# Shaping a minibinder against ribonuclease P protein component 4

The starting design is a 93-residue minibinder that lays two helices and their connecting loop against a helical face of ribonuclease P protein component 4 from Methanosarcinales. That face mixes lysines and arginines with hydrophobic side chains. Every structure and outcome here comes from a predictive model, and none from a binding experiment.

Target sequence, possibly one domain of the protein: MRRKNKKEWIREMAHKRIRLLFKLAEESFEKAPRLSNRYVQLAKKISMRHRIRMPRALKRRICKECGTFLVPGSNCRIRIRNDRILTTCLECGMIMRIPF

Starting binder: DDEDEDDEKAEAKNEILEQALEVLIEMFEDMLEEIEDIDDESRERIYEGYKQEAIESFREYAKENGVNMDKDLEKFIKKFEEVYKKFLKRLKQ

Predicted structure:
């Protein structure tokens, strides 16, 4: 019988809730972008509460400054400069620089 | 029950069920805190999604342990929906 790592199971489910919220944010963006922002902010709160390291791909979908759910080609602009990825949030002007 | 093997099977299932229910209870309590201060429409959509993820996780755990806990899960979900309704009433205050 598996003597369960209860805390690990709870953190695993928190990861699933974070992914669900980003899925809902993606689905809601066209009709209700304000709700998309709420969903990703909730996901961020969950990650902090459970000390979960959010996957980089998801973390990059949230503006560091204003908390907007970033959708390339719509409310953010992506450019490549000097081996860095520059993501500009068009809602607040914040530029996120990602090395690579 | 006086059969050692049957007692061991019942005890093993009871431990599996108890652990799964403890996790479910904690997950649902976390979920209620997470959705406490958002709008009603978003709350309902998130709650349904969270509920389905928890159901799937419980069923996966039961399957990994070779036990059928479908009736236990159904009973818990029904009871938690009552708790959720009370939670919603408290938010109106």
């Amino acid at each position: 019988m598996r003597r369960k790592n209860k805390k690990e199971w709870i953190r695993e489910m928190a990861h699933k809730r974070i992914r669900l919220l980003f899925k809902l944010a993606e689905e809601s963006f066209e009709k209700a972008p304000r709700l998309s922002n709420r969903y990703v902010q909730l996901a961020k709160k969950i990650s902090m509460r459970h000390r979960i390291r959010m996957p980089r791909a998801l973390k990059r979908r949230i503006c560091k400054e204003c908390g907007t759910f970033l959708v390339p080609g719509s409310n953010c602009r992506i450019r490549i400069r000097n081996d860095r990825i520059l993501t500009t949030c068009l809602e607040c002007g914040m530029i996120m620089r990602i090395p690579f | 029950d006086d059969e050692d093997e049957d007692d061991e099977k019942a005890e093993a299932k009871n431990e599996i069920l108890e652990q799964a229910l403890e996790v479910l209870i904690e997950m649902f309590e976390d979920m209620l805190e997470e959705i406490e201060d958002i709008d009603d429409e978003s709350r309902e959509r998130i709650y349904e999604g969270y509920k389905q993820e928890a159901i799937e996780s419980f069923r996966e755990y039961a399957k990994e342990n070779g036990v059928n806990m479908d009736k236990d899960l159904e009973k818990f979900i029904k009871k938690f929906e009552e708790v959720y309704k009370k939670f919603l009433k408290r938010l109106k205050q």

Each round makes replacements in the running best binder. Residues belong to the binder unless marked as the target's.

## The loop and second helix

What happens when I16F, I38Y, G49L and Y61S arrive together? I38 rests on target R38 and Y61 on target W9, while G49 grazes target L20 and I16 has no steady partner. The variant ranks far worse. The model cannot place it confidently, so no contacts reveal which replacement is responsible.

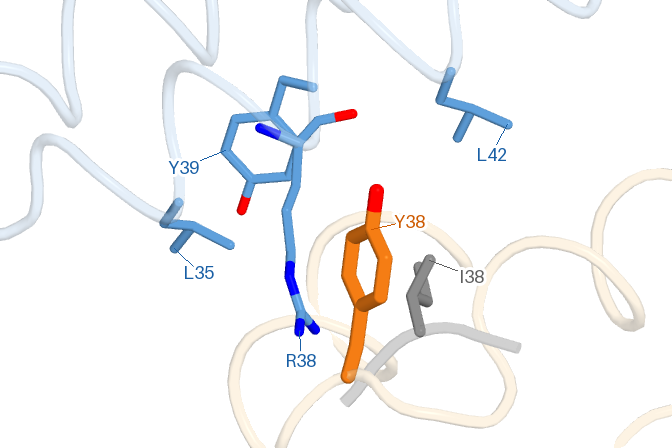
I38Y beside target L35, R38, Y39 and L42, with the old side chain gray, the new one orange and the target blue. Dashes in these pictures mark polar contacts in a single prediction; the text follows the consensus of the predictions, so the two can differ.

How much does E64G matter, when E64 only brushes target R2? By the model, this design is far less likely to bind. Glycine still skims the target's N-terminus, but E34 loses its salt bridge to target R17. Glycine may loosen the second helix, with effects well beyond its own position.

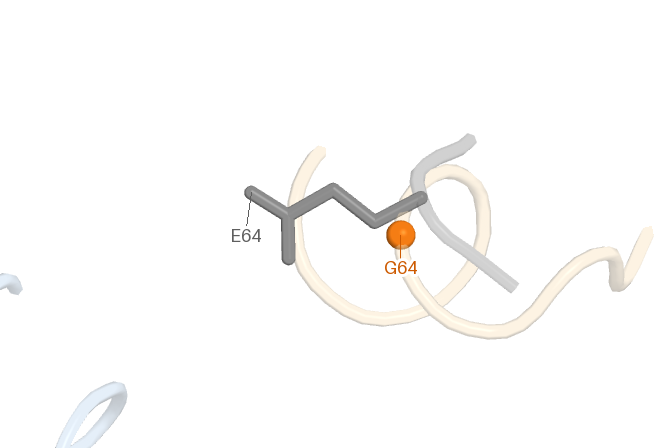
E64G, with the old binder overlaid on the new pose and no target residue near enough to draw.

What about E15K, R45N, Y50I and E60P? R45 pairs with target E27 and S28, Y50 lies on target R17 and L20, E60 grazes target K16, and E15 has no steady contact. The result is far inferior by the score, with no reliable pose. Proline within a helix is a plausible culprit, though untested alone.

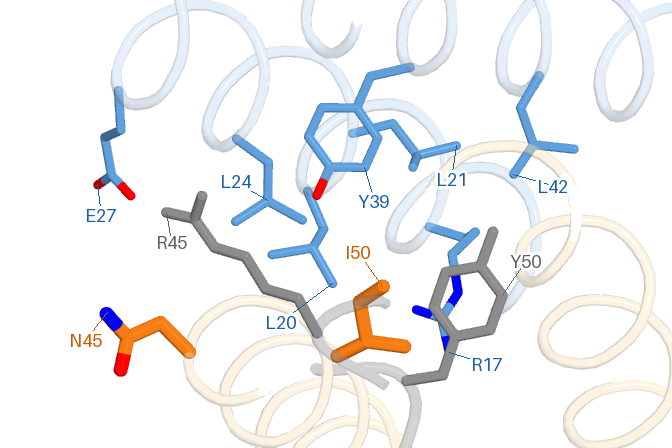
Y50I and R45N near target R17, L20, L21, E27 and Y39.

How does the binder take E26G with S57W? E26 bridges to target K6 and touches target I10; S57 hydrogen-bonds to target W9 and touches target M13. The pair ranks far worse, again without a dependable pose. Lost charge, a floppier helix or crowding by tryptophan could each contribute.

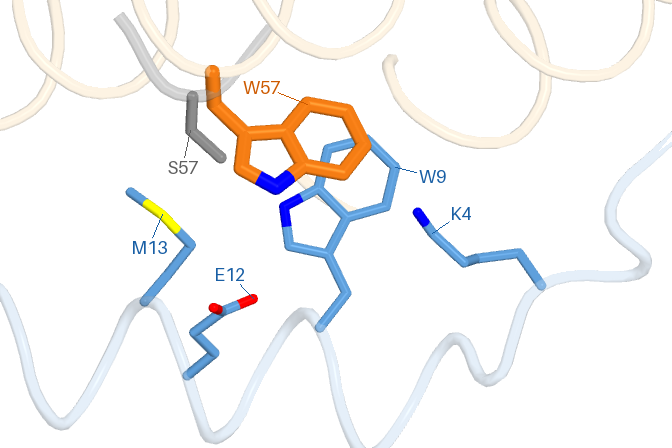
S57W overlaid on the earlier pose, with target K4, W9, E12 and M13.

What does Y50E do where the tyrosine covers target R17 and L20? It is predicted to bind more tightly and becomes the running best. The pose shifts, and glutamate keeps both neighbours while adding a salt bridge to target R17. Matching the arginine's charge probably outweighs losing the ring.

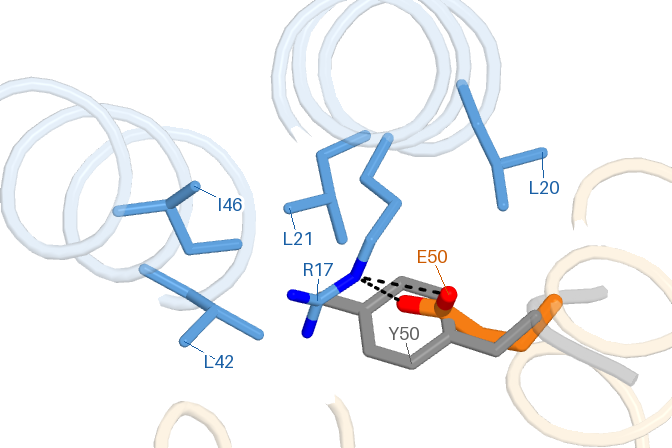
Y50E with target R17, L20 and L21.

## Acidic residues around the loop

What follows from D37Q, given that D37 now forms a salt bridge with target R38? Predicted binding is much weaker. Only a backbone hydrogen bond links glutamine to that arginine, and E26 loses its bridge to target R49. The charge may help hold the loop in position.

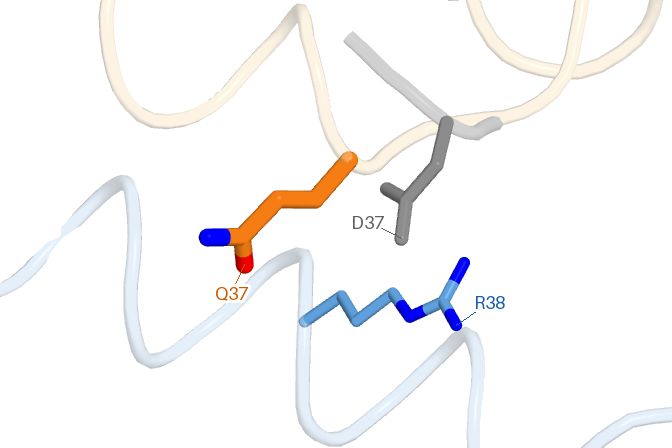
D37Q beside target R38.

Does one more methylene matter in D30E? D30 bridges to target R17 and R49, touches target I46 and hydrogen-bonds to target H50. The variant ranks far worse. Of those links, glutamate keeps only the bridge to target R49, suggesting that its length fits poorly among the present neighbours.

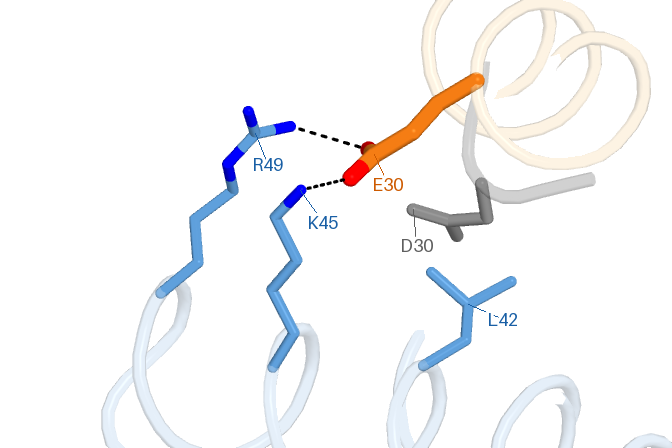
D30E near target L42, K45 and R49, with the old binder overlaid on the new pose.

And if D30E comes with E34D, E53L and Y61R? D30 has the same partners as before; E34 meets target R38, L42 and K45, E53 lies on target K16 and L20, and Y61 contacts target K4, N5 and W9. This set is superior by the score, and all four replacements carry forward.

E30 now reaches target R17, R49 and H50, while D34 bridges to target R17, K45 and R49. L53 lies across target K16, R17 and L20, and R61 rests on target K4 and W9. Shortening one acid may make room for lengthening its neighbour a turn away, although no replacement can claim the gain alone.

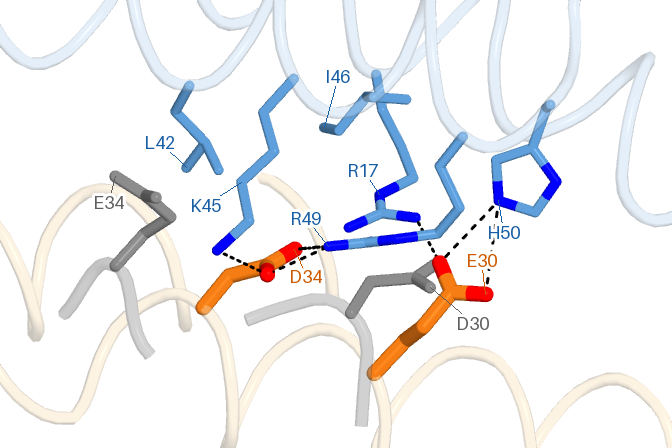
D30E and E34D among target R17, K45, R49 and H50, with the old binder overlaid on the new pose.

## Along the second helix

What do D39H and E60D change? D39 skims target L35 and R38, while E60 bridges to target K16 but sits near the like-charged target E12. The ranking hardly moves, so the running best stands. Histidine finds no steady partner and aspartate keeps the bridge, which may explain the indifference.

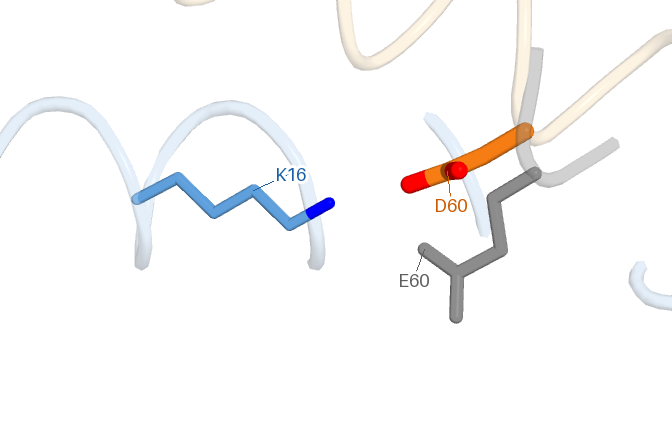
E60D beside target K16.

Does R45K register, now that R45 merely grazes target L24, S28 and Y39? The model finds it about equally likely to bind, and it is not kept. Lysine preserves the charge and makes similarly faint contacts, so little seems to be at stake.

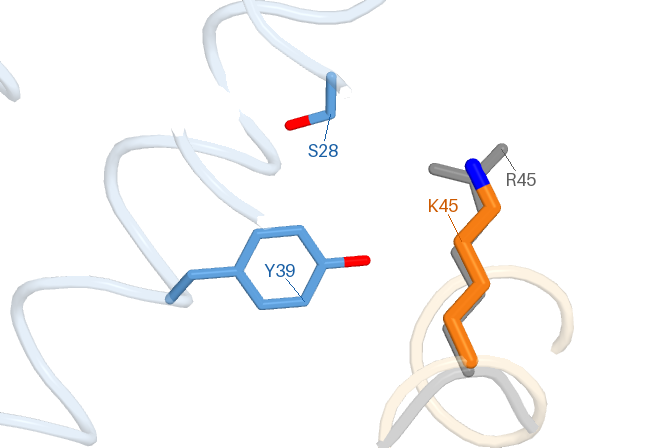
R45K near target S28 and Y39.

Where do E30L, I46E, R61M and N65S lead? E30 engages target R17, R49 and H50, I46 sits on target L21 and Y39, R61 touches target K4 and W9, and N65 has no steady partner. The design ranks far worse and has no trustworthy pose. Removing an acid from a basic patch and putting one against a hydrophobic patch are both plausible causes.

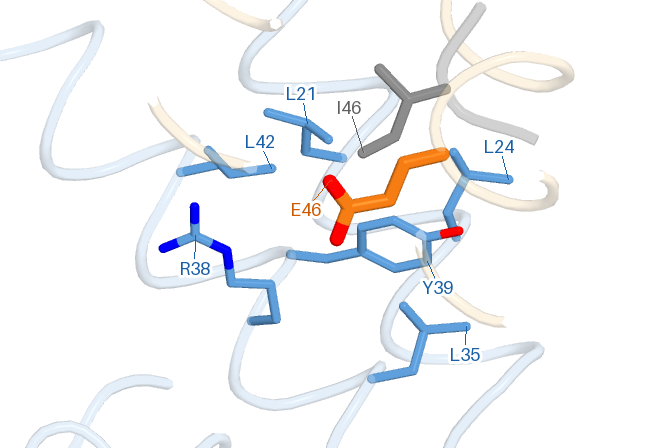
I46E facing target L21, L24, Y39 and L42.

What does the larger side chain of L53W do where leucine spans target K16, R17 and L20? Binding is predicted to weaken. Tryptophan keeps those partners, but S57 leaves target M13 and E60 loses its bridge to target K16. The ring may displace its neighbours.

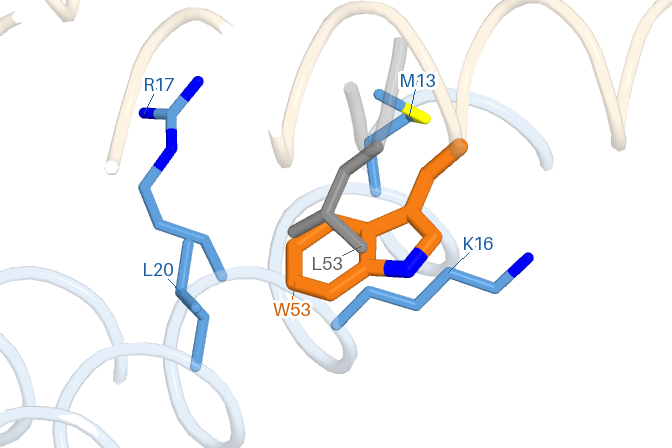
L53W against target M13, K16, R17 and L20.

## Around target W9 and K16

How do A20H and E26I fare, with A20 against target W9 and E26 on target K6 and I10? They are inferior by the score. Histidine still touches target W9, but S57 loses its hydrogen bond there, and isoleucine has no steady contact. Either crowding or the missing salt bridge could be responsible.

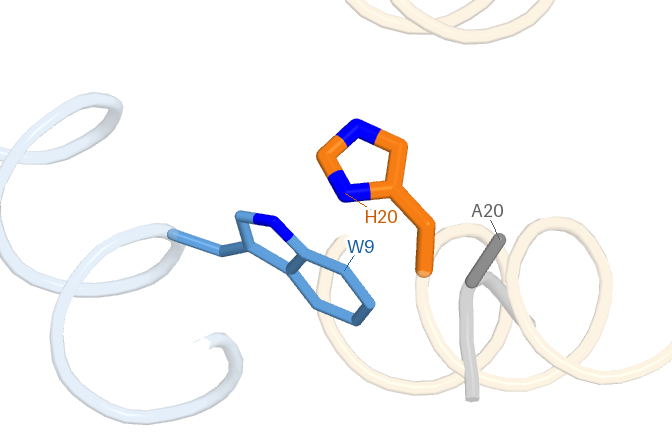
A20H against target W9.

What if E26I instead joins L53F, S57T and R61K? E26 pairs with target K6, L53 covers target K16, R17 and L20, and S57 and R61 both contact target W9. This combination ranks worse. K61 gains a bridge to target E12, but I26 cannot bridge to target K6, F53 leaves target R17, and T57 hydrogen-bonds to target K16 instead of W9. The losses apparently outweigh the gains.

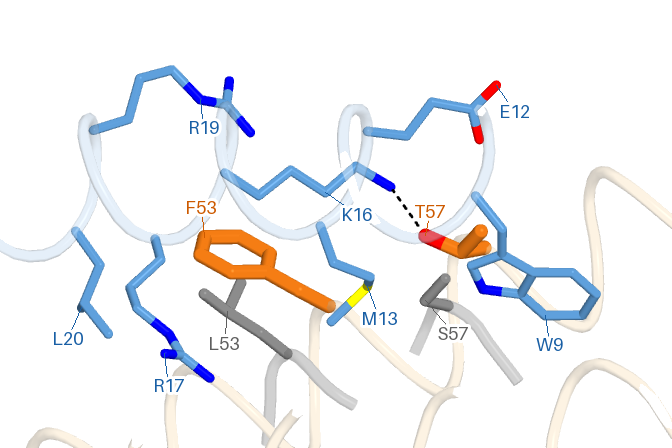
L53F and S57T near target W9, M13, K16 and L20.

What does E60N do to an acid lying between target K16 and E12? Predicted binding is essentially unchanged, and E60 stays. Asparagine barely reaches target K16; losing an attraction and a repulsion together may cancel out.

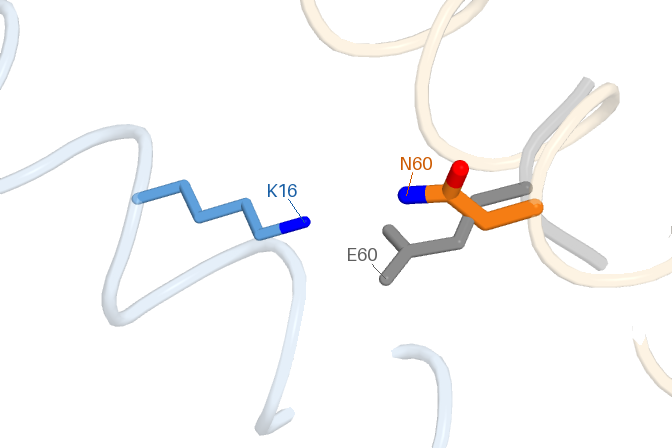
E60N beside target K16.

## Both ends of the interface

What comes of Q19M with I38F? Q19 hydrogen-bonds to the backbone of target K4, and I38 now only brushes target R38. By the model, the pair is more likely to bind, and it becomes the running best. M19 packs against target N5, K6 and W9, while F38 settles among target L35, R38, Y39 and L42. Both probably bury more nonpolar surface, though their shares cannot be separated.

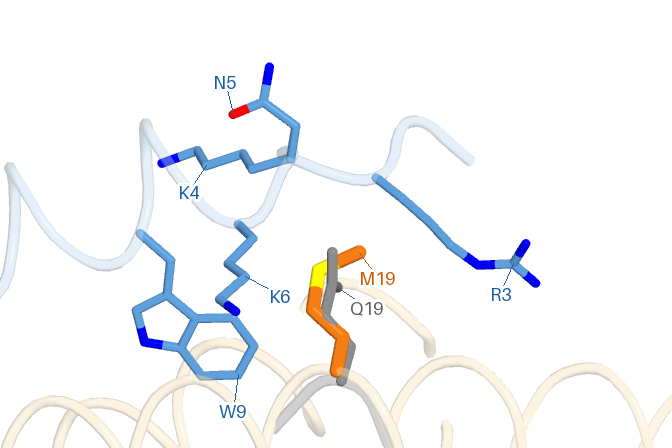
Q19M with target R3, K4, N5, K6 and W9.

What happens with E26I, M27E, F38M and E50R? E26 and E50 bridge to target K6 and R17 respectively, M27 lies on target I10, M13 and R17, and F38 occupies the patch around target Y39. The variant is predicted to bind more weakly. Both bridges vanish, R50 faces the like charge of target R17, and E27 and M38 cover less of the target. Any of these could contribute.

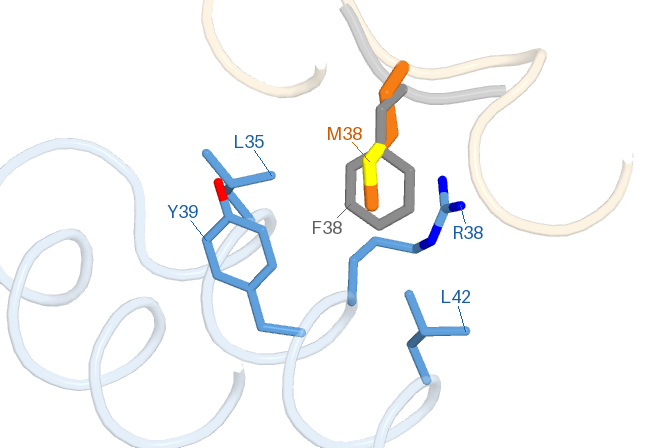
F38M among target L35, R38, Y39 and L42.

How do A20G, E30H, D34N and G49L compare? A20 touches target W9, E30 and D34 between them bridge to target R17, K45 and R49, and G49 grazes target L20. The set ranks worse. L49 gains packing on target L20 and L24, but G20 barely meets target W9, and H30 and N34 offer hydrogen bonds in place of salt bridges, probably a poor exchange on so basic a surface.

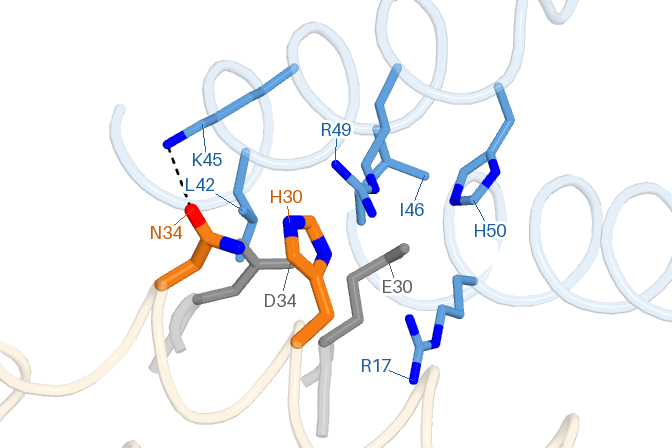
D34N and E30H near target R17, K45, R49 and H50.

## What this target wants

The best design overall carries Q19M, D30E, E34D, I38F, Y50E, E53L and Y61R. It ranks far better than the start, and its predicted interface is confident.

Final binder: DDEDEDDEKAEAKNEILEMALEVLIEMFEEMLEDIEDFDDESRERIYEGEKQLAIESFRERAKENGVNMDKDLEKFIKKFEEVYKKFLKRLKQ

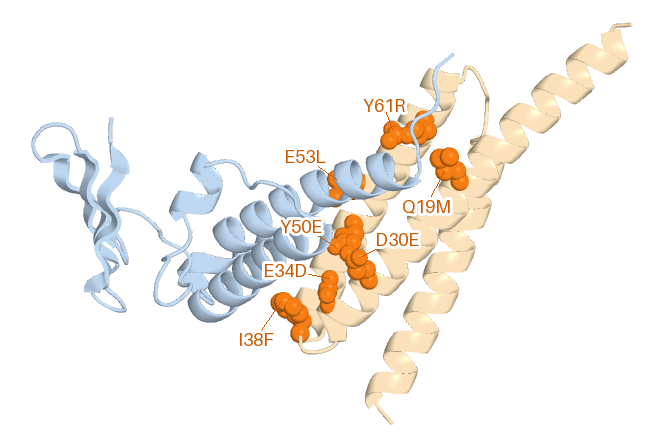
The final complex, with the target pale blue, the binder pale orange and side chains changed from the start as orange spheres.

The predictions favor acids facing the target's basic residues: E50 at target R17, D37 by target R38, E22 and E26 at target K6, and E30 with D34 around target R17, K45 and R49. Side-chain length at positions 30 and 34 seems best chosen jointly.

They also favor nonpolar packing at both ends, with M19, A20, V23 and M27 along target W9, I10 and M13, and F38 and I46 around target Y39. Between them, leucine suits position 53 better than tryptophan, and a small serine at 57 supplies a hydrogen bond to target W9. Positions 39, 45 and 60 tolerate modest replacements.

The model disfavors neutralizing D37, lengthening D30 on its own and placing glycine at position 64. With less certainty, because these came in groups, it also argues against removing the other key acids, putting positive charge opposite target R17, and introducing proline into the second helix.